Engineer: The target is a cupin 2 conserved barrel domain protein, and the binder is a helical minibinder of 90 residues.

Target sequence: MEERYYDMKSLPSKEVAPGVKGKFAHSKEMTIAWWEIEKDALLKMHSHDHEQVVNVIEGTLQVIVGDRTWILTPGSVLVIPSGVPHEAKGVTSCRVIDAFYPVREDYKE

Starting binder: EKERVKAVMREYGLPDEKNYFYMLRAFLRIVARPGASEEEVVRFARGGFRMAKRNGASPERLEALERILRRLARSSGLEEAVRRVREEFR

Co-folded model of the target and the binder:
């Protein structure tokens, strides 16, 4: 087994929802996603089996997890447990890095 | 537990969609834990109803979801708490 290298900046961007674009790097066990989220762009409330760690790099992101609302700014880290319904909205335009475990197979398309 | 969740979804007529499946499986794990707190169960159930509503669920789907969540919460004695949360989404 060999290491895998990604230049995230050169990866093609995939728009998963209006104004929500991602670039994805996959390891054997995990996915790293680089998100660009436009102001007011909404990733509608959803659930997935993956545990998710949200890291805000730039901007302000609103994340609703279950019945709690979080306002995240640079340096904020939010852990979303497996299966918990959640939603994200750009309060400003945002750059966000997410880690997922296990790998997001659905992002490999 | 996967088969149990799918069977319950089928029994109550909830579509076999990923969002419902993953949420219900996680909910089952929470309510099956010894000492499951009402607060945790209520917060999770509220998330599930909110997700369904925001994704355009019909009243019929919301009722199906309620029945499933109550069924799963019965083992922890928390089905009435789930029913009260449902009222928030009328």
């Amino acid at each position: 087994m060999e290491e895998r290298y990604y230049d995230m900046k050169s990866l093609p961007s995939k728009e998963v929802a209006p104004g929500v674009k991602g670039k994805f790097a996959h390891s054997k066990e995990m996915t790293i996603a680089w998100w660009e989220i436009e102001k007011d762009a909404l990733l509608k409330m959803h659930s997935h089996d993956h545990e998710q760690v949200v890291n805000v790099i730039e901007g302000t992101l609103q994340v609703i997890v279950g019945d709690r609302t979080w306002i995240l700014t640079p340096g904020s880290v939010l852990v979303i447990p497996s299966g918990v319904p959640h939603e994200a909205k750009g309060v400003t335009s945002c750059r966000v890095i997410d880690a997922f475990y296990p790998v997001r197979e659905d992002y490999k398309e | 537990e996967k088969e149990r969740v799918k069977a319950v979804m089928r029994e109550y007529g909830l579509p076999d969609e990923k969002n419902y499946f993953y949420m219900l499986r996680a909910f089952l794990r929470i309510v099956a834990r010894p000492g499951a707190s009402e607060e945790e169960v209520v917060r999770f159930a509220r998330g599930g109803f909110r997700m369904a509503k925001r994704n355009g669920a019909s009243p019929e789907r919301l009722e199906a979801l309620e029945r499933i969540l109550r069924r799963l919460a019965r083992s922890s004695g928390l089905e009435e708490a789930v029913r009260r949360v449902r009222e928030e989404f009328r």

Where do they meet?

Analyst: The site is mostly loops: target residues Lys44 to Asp49, Gly66, Asp67 and Ser82 to Pro85, with Ile64, Val65, Arg68 and Glu87 on adjoining strands. The binder faces it with helices 2 and 3. All structures and outcomes here are computed predictions, not measurements.

Engineer: The first round is R43S, in the binder's helix 3. How does it do?

Analyst: It scores below the starting design. Arg43 rests against target Asp67 and forms a salt bridge with it, although it also lies near the positive target Arg68. With serine, the binder cannot be placed reliably, which suggests that this design depends on the arginine's contacts.

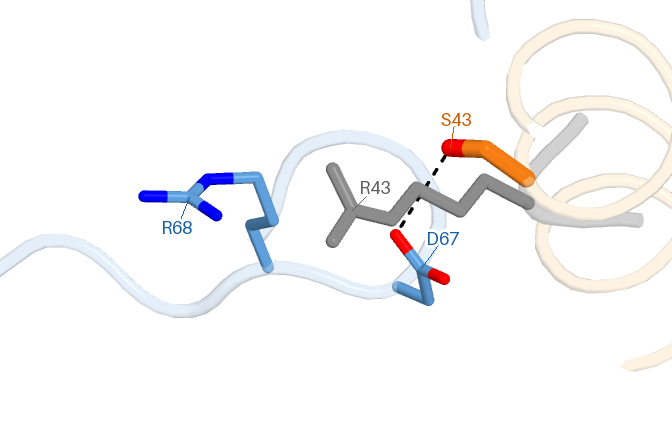
R43S beside target Asp67 and Arg68, with the old side chain gray, the new one orange and target residues blue. These views use one predicted model apiece and draw its polar contacts as dashes; the description keeps to bonds found in a majority of the models.

Engineer: What about R43E at the same position?

Analyst: That also scores below the start, again without a dependable pose. Glutamate could in principle pair with target Arg68, but it gives up the salt bridge and probably repels target Asp67. Arg43 stays.

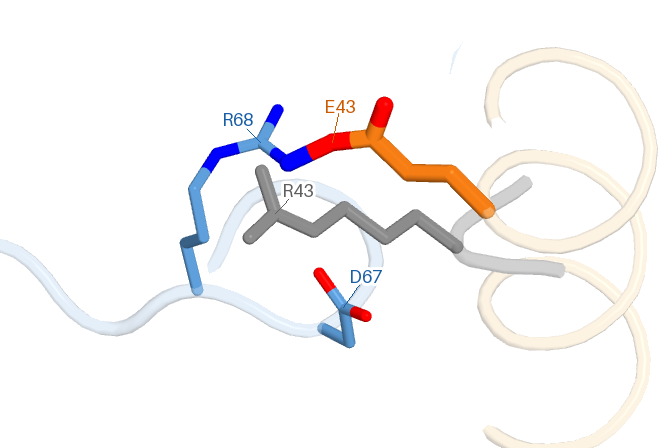
R43E with target Asp67 and Arg68.

Engineer: And R4E, in helix 1?

Analyst: It scores about level with the start and is not kept. Neither side chain makes a lasting contact with the target, so the charge reversal seems too remote to matter.

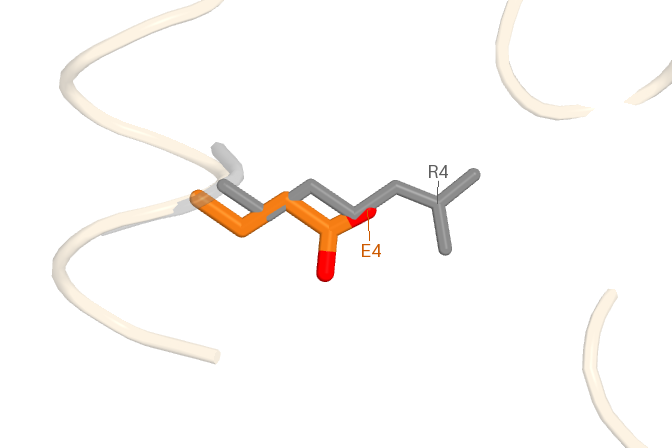
R4E, with no target residue close enough to draw.

Engineer: What does R54S do in helix 3?

Analyst: It scores above the start and becomes the current lead. Arg54 lies against target Met45 and Glu87, forming a salt bridge with the latter, while serine only grazes target Lys44 and Met45. The design improves despite losing contacts, so they don't explain the gain.

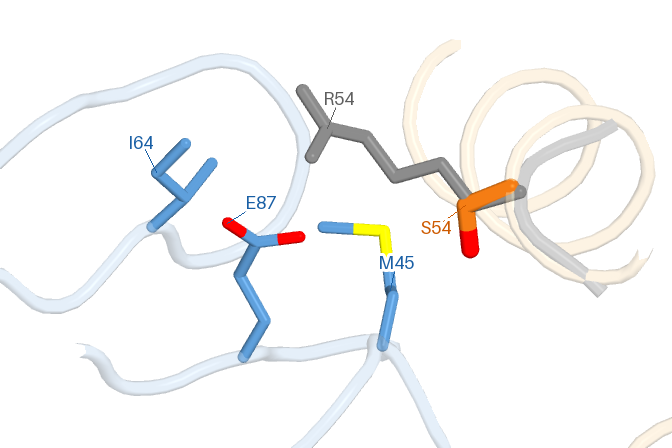
R54S with target Met45, Ile64 and Glu87.

Engineer: With Ser54 in place, how does R43Y fare?

Analyst: It scores below the current lead and is dropped. Arginine here leans on target Asp67 and Arg68, whereas tyrosine settles against target Val65, Gly66 and Val84. Binder Phe44 also loses its contact with target Pro85, so the new ring may disturb the packing next door.

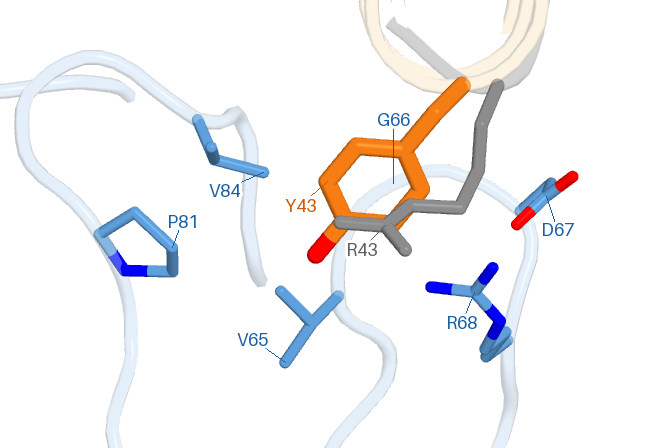
R43Y with target Val65, Gly66, Asp67, Arg68, Pro81 and Val84.

Engineer: And the neighboring substitution, F44I?

Analyst: This one scores above the current lead and is carried forward. Phenylalanine touches target Val84 and Pro85, while isoleucine reaches only Val84. Meanwhile, binder Arg43 gains a hydrogen bond to the backbone of target Val65. A smaller hydrophobic side chain may let helix 3 sit more comfortably.

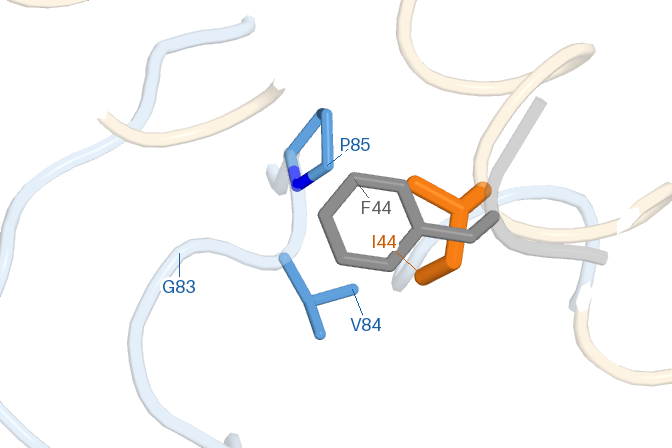
F44I with target Gly83, Val84 and Pro85.

Engineer: Now R43S comes up again, on a binder carrying Ser54 and Ile44. What happens?

Analyst: It scores above the current lead and is kept. Arginine's salt bridge to target Asp67 and its bond to the Val65 backbone give way to hydrogen bonds from serine to target Arg68 and to both the backbone and side chain of Asp67. Binder Arg50 trades a bond to the backbone of target Gly66 for a salt bridge with target Glu87, and binder Met51 leaves target Pro85.

Serine may help by bonding to this patch without placing a positive charge beside Arg68. Yet the same substitution hurts the starting design, so its value apparently depends on R54S, F44I or both.

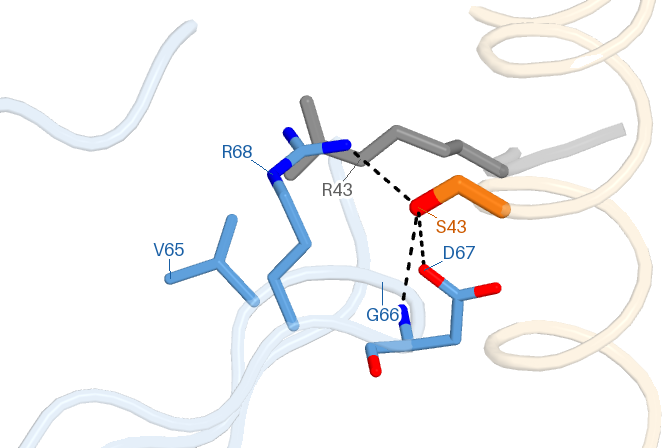
R43S with target Val65, Gly66, Asp67 and Arg68.

Engineer: How about G47I, one turn along helix 3?

Analyst: It scores far below the current lead. Binder Gly47 just brushes target Met45, Gly66 and Pro85, and with isoleucine no trustworthy pose emerges. The helix probably passes too close to the target here to fit a branched side chain, so glycine stays.

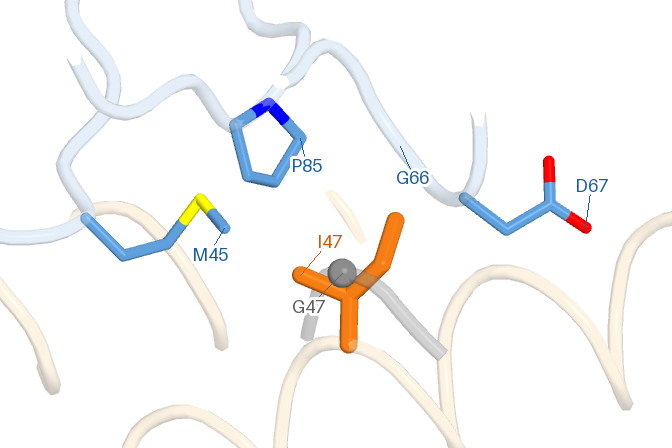
G47I with target Met45, Gly66, Asp67 and Pro85.

Engineer: And R46E, on the same helix?

Analyst: That scores far below the current lead too, and is discarded. Binder Arg46 lies against target Asp67 in a salt bridge, while the glutamate version has no reliable placement. The likely cause is that an attractive pair becomes two negative charges facing each other.

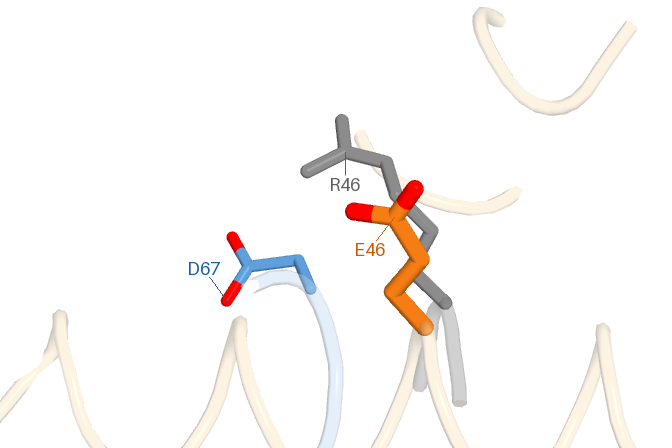
R46E with target Asp67.

Engineer: Over in helix 2, what comes of N19D?

Analyst: It scores about the same as the current lead, which stands. Asn19 touches target His46 and hydrogen-bonds to the backbone of target Ser47. Aspartate, nearly identical in shape, keeps both interactions and also rests against Ser47, with no evident benefit.

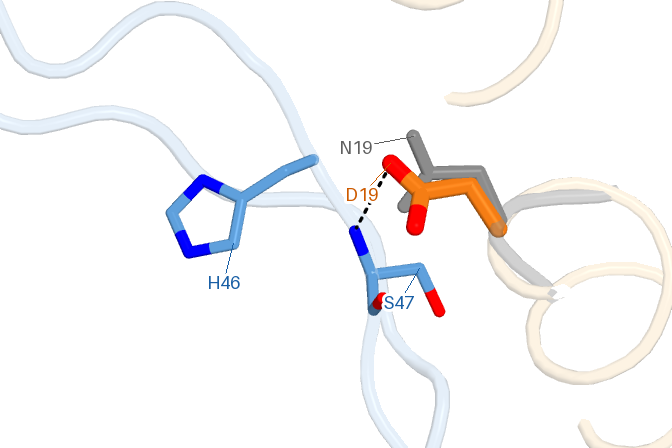
N19D with target His46 and Ser47.

Engineer: And N19Q?

Analyst: Glutamine scores above the current lead and is adopted. It keeps asparagine's contact with target His46 and its bond to the Ser47 backbone, and adds packing against Ser47. Aspartate does all that too, so the contacts alone don't explain the gain. Perhaps a longer, neutral amide reaches the backbone with better geometry.

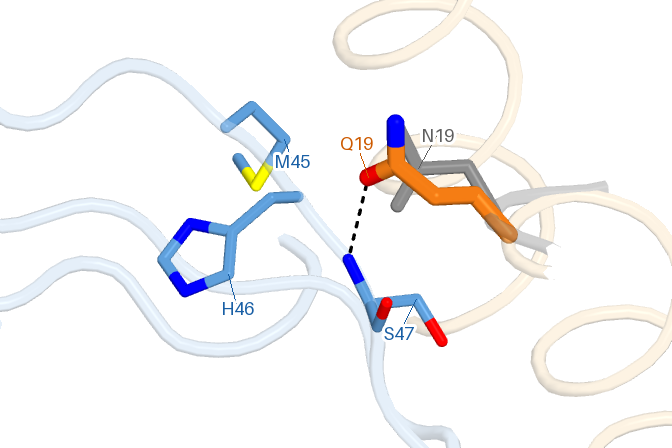
N19Q with target Met45, His46 and Ser47.

Engineer: Back in helix 3, how does G47M do?

Analyst: It scores far below the current lead and is not kept. Glycine's light touch on target Met45, Gly66 and Pro85 is replaced by a pose too uncertain to interpret. Methionine is flexible and unbranched, yet fares like isoleucine, which points to bulk as the problem.

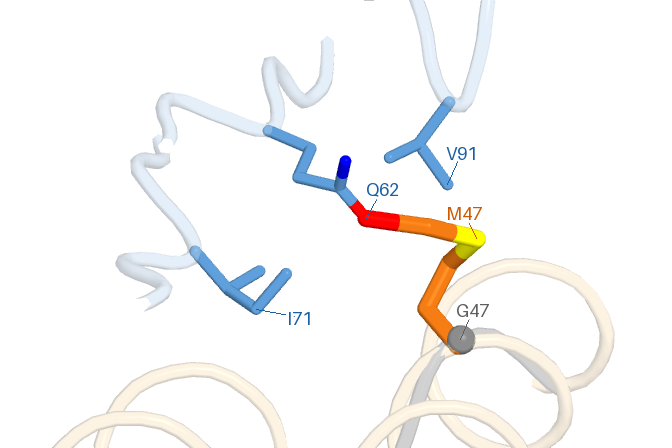
G47M, with the old binder laid onto the new pose, beside target Gln62, Ile71 and Val91.

Engineer: What about Q19F?

Analyst: Phenylalanine scores far below the current lead, so Gln19 remains. Glutamine fits against target His46 and Ser47 and bonds to the backbone there, whereas this variant finds no convincing position. The ring cannot make that hydrogen bond and may be too large for the spot.

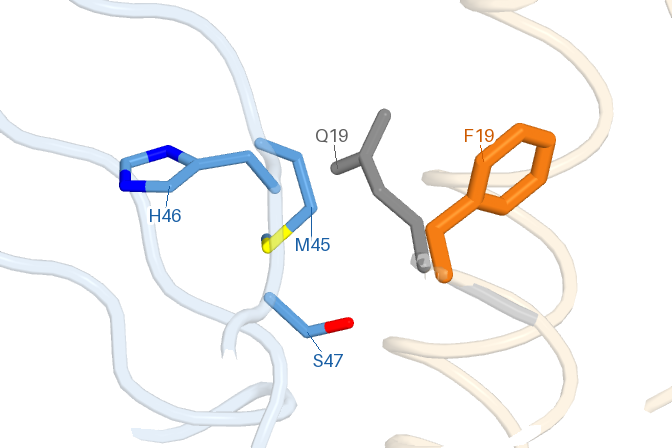
Q19F with target Met45, His46 and Ser47.

Engineer: The next round is R25N, in helix 2. What is the result?

Analyst: It scores roughly even with the current lead and is not adopted. Arg25 forms a salt bridge with target Asp49, while asparagine has no persistent partner. Elsewhere, binder Ala26 gains contact with target Val84, and binder Arg29 bonds to the backbone of target Ser82. These may offset the loss, or the bridge may contribute little.

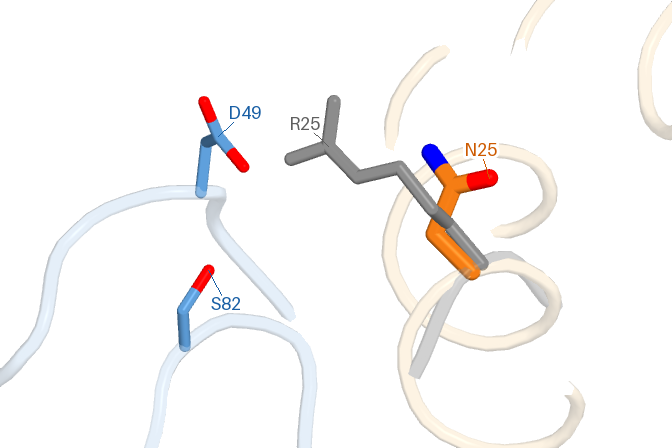
R25N with target Asp49 and Ser82.

Engineer: And V85I, in the binder's helix 5?

Analyst: It scores on a par with the current lead, and valine stays. Neither residue is in steady contact with the target, so a small hydrophobic change here plausibly leaves the interface alone.

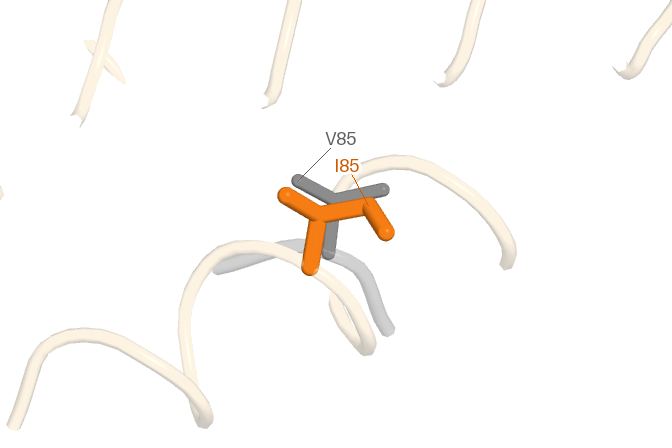
V85I, with no target residue near enough to show.

Engineer: What if S43R puts the arginine back?

Analyst: The reversal scores below the current lead, so Ser43 is retained. Serine hydrogen-bonds to the backbone and side chain of target Asp67. Arginine instead bonds to the backbone of target Val65 and lies across Gly66, Asp67 and Arg68, while binder Met51 regains target Pro85. In this background, the extra packing seems not to repay the lost serine bonds and the like charge beside Arg68.

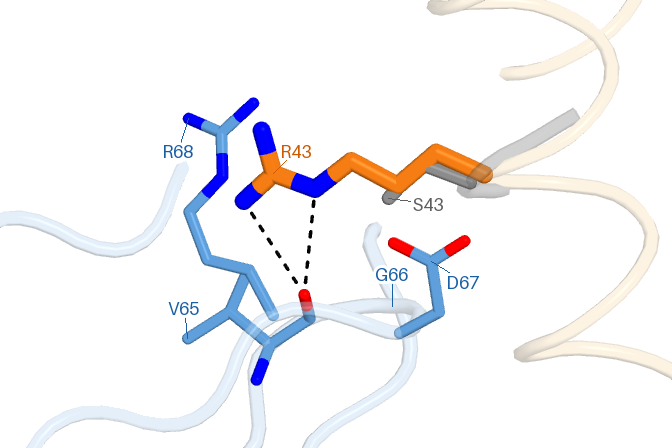
S43R with target Val65, Gly66, Asp67 and Arg68.

Engineer: How does R50N fare, in helix 3?

Analyst: It scores far below the current lead and is dropped. Both side chains touch target Met45, but the short, neutral asparagine loses the salt bridge to target Glu87. A new bridge between binder Glu39 and target Arg68 does not make up the difference, suggesting that the Glu87 pairing matters.

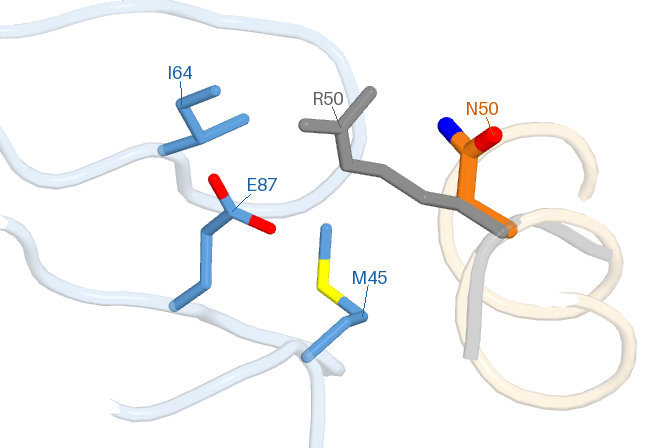
R50N with target Met45, Ile64 and Glu87.

Engineer: Which design comes out best overall?

Analyst: The one carrying N19Q, R43S, F44I and R54S. It scores far above the start, and its interface is predicted with confidence.

Final binder: EKERVKAVMREYGLPDEKQYFYMLRAFLRIVARPGASEEEVVSIARGGFRMAKSNGASPERLEALERILRRLARSSGLEEAVRRVREEFR

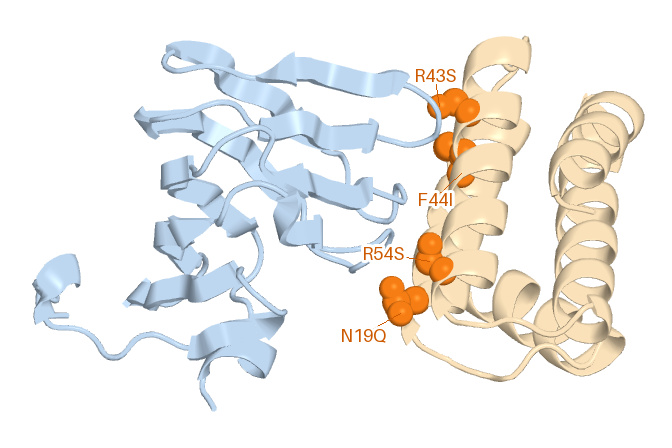
The final complex, with the target pale blue, the binder pale orange and side chains that differ from the start as orange spheres.

Engineer: So what does this target want from a binder?

Analyst: On helix 3, the predictions favor long, positive side chains at Arg46 and Arg50, paired with target Asp67 and Glu87 respectively, and tiny Gly47 between them. They also favor trimming nearby binder residues: Ser54, whose backbone bonds to target Lys44 in the final design, and Ile44 over phenylalanine. With those two in place, small, polar Ser43 suits target Asp67 better than arginine does.

On helix 2, they favor the neutral amide of Gln19 against the backbone of target Ser47. Binder Tyr22 covers target His48 and Asp49, binder Met23 and Ala26 meet target Pro85 and Gly83, and Met51 from helix 3 lies along target Met45 to Ser47, though these positions are untested.

The predictions disfavor bulk at binder position 47, aromatic rings like those tried at 19 and 43, glutamate facing target Asp67, and a short, neutral replacement for Arg50. Salt bridges need judging individually, since the one from binder Arg25 appears dispensable while those from Arg46 and Arg50 appear to carry the interface.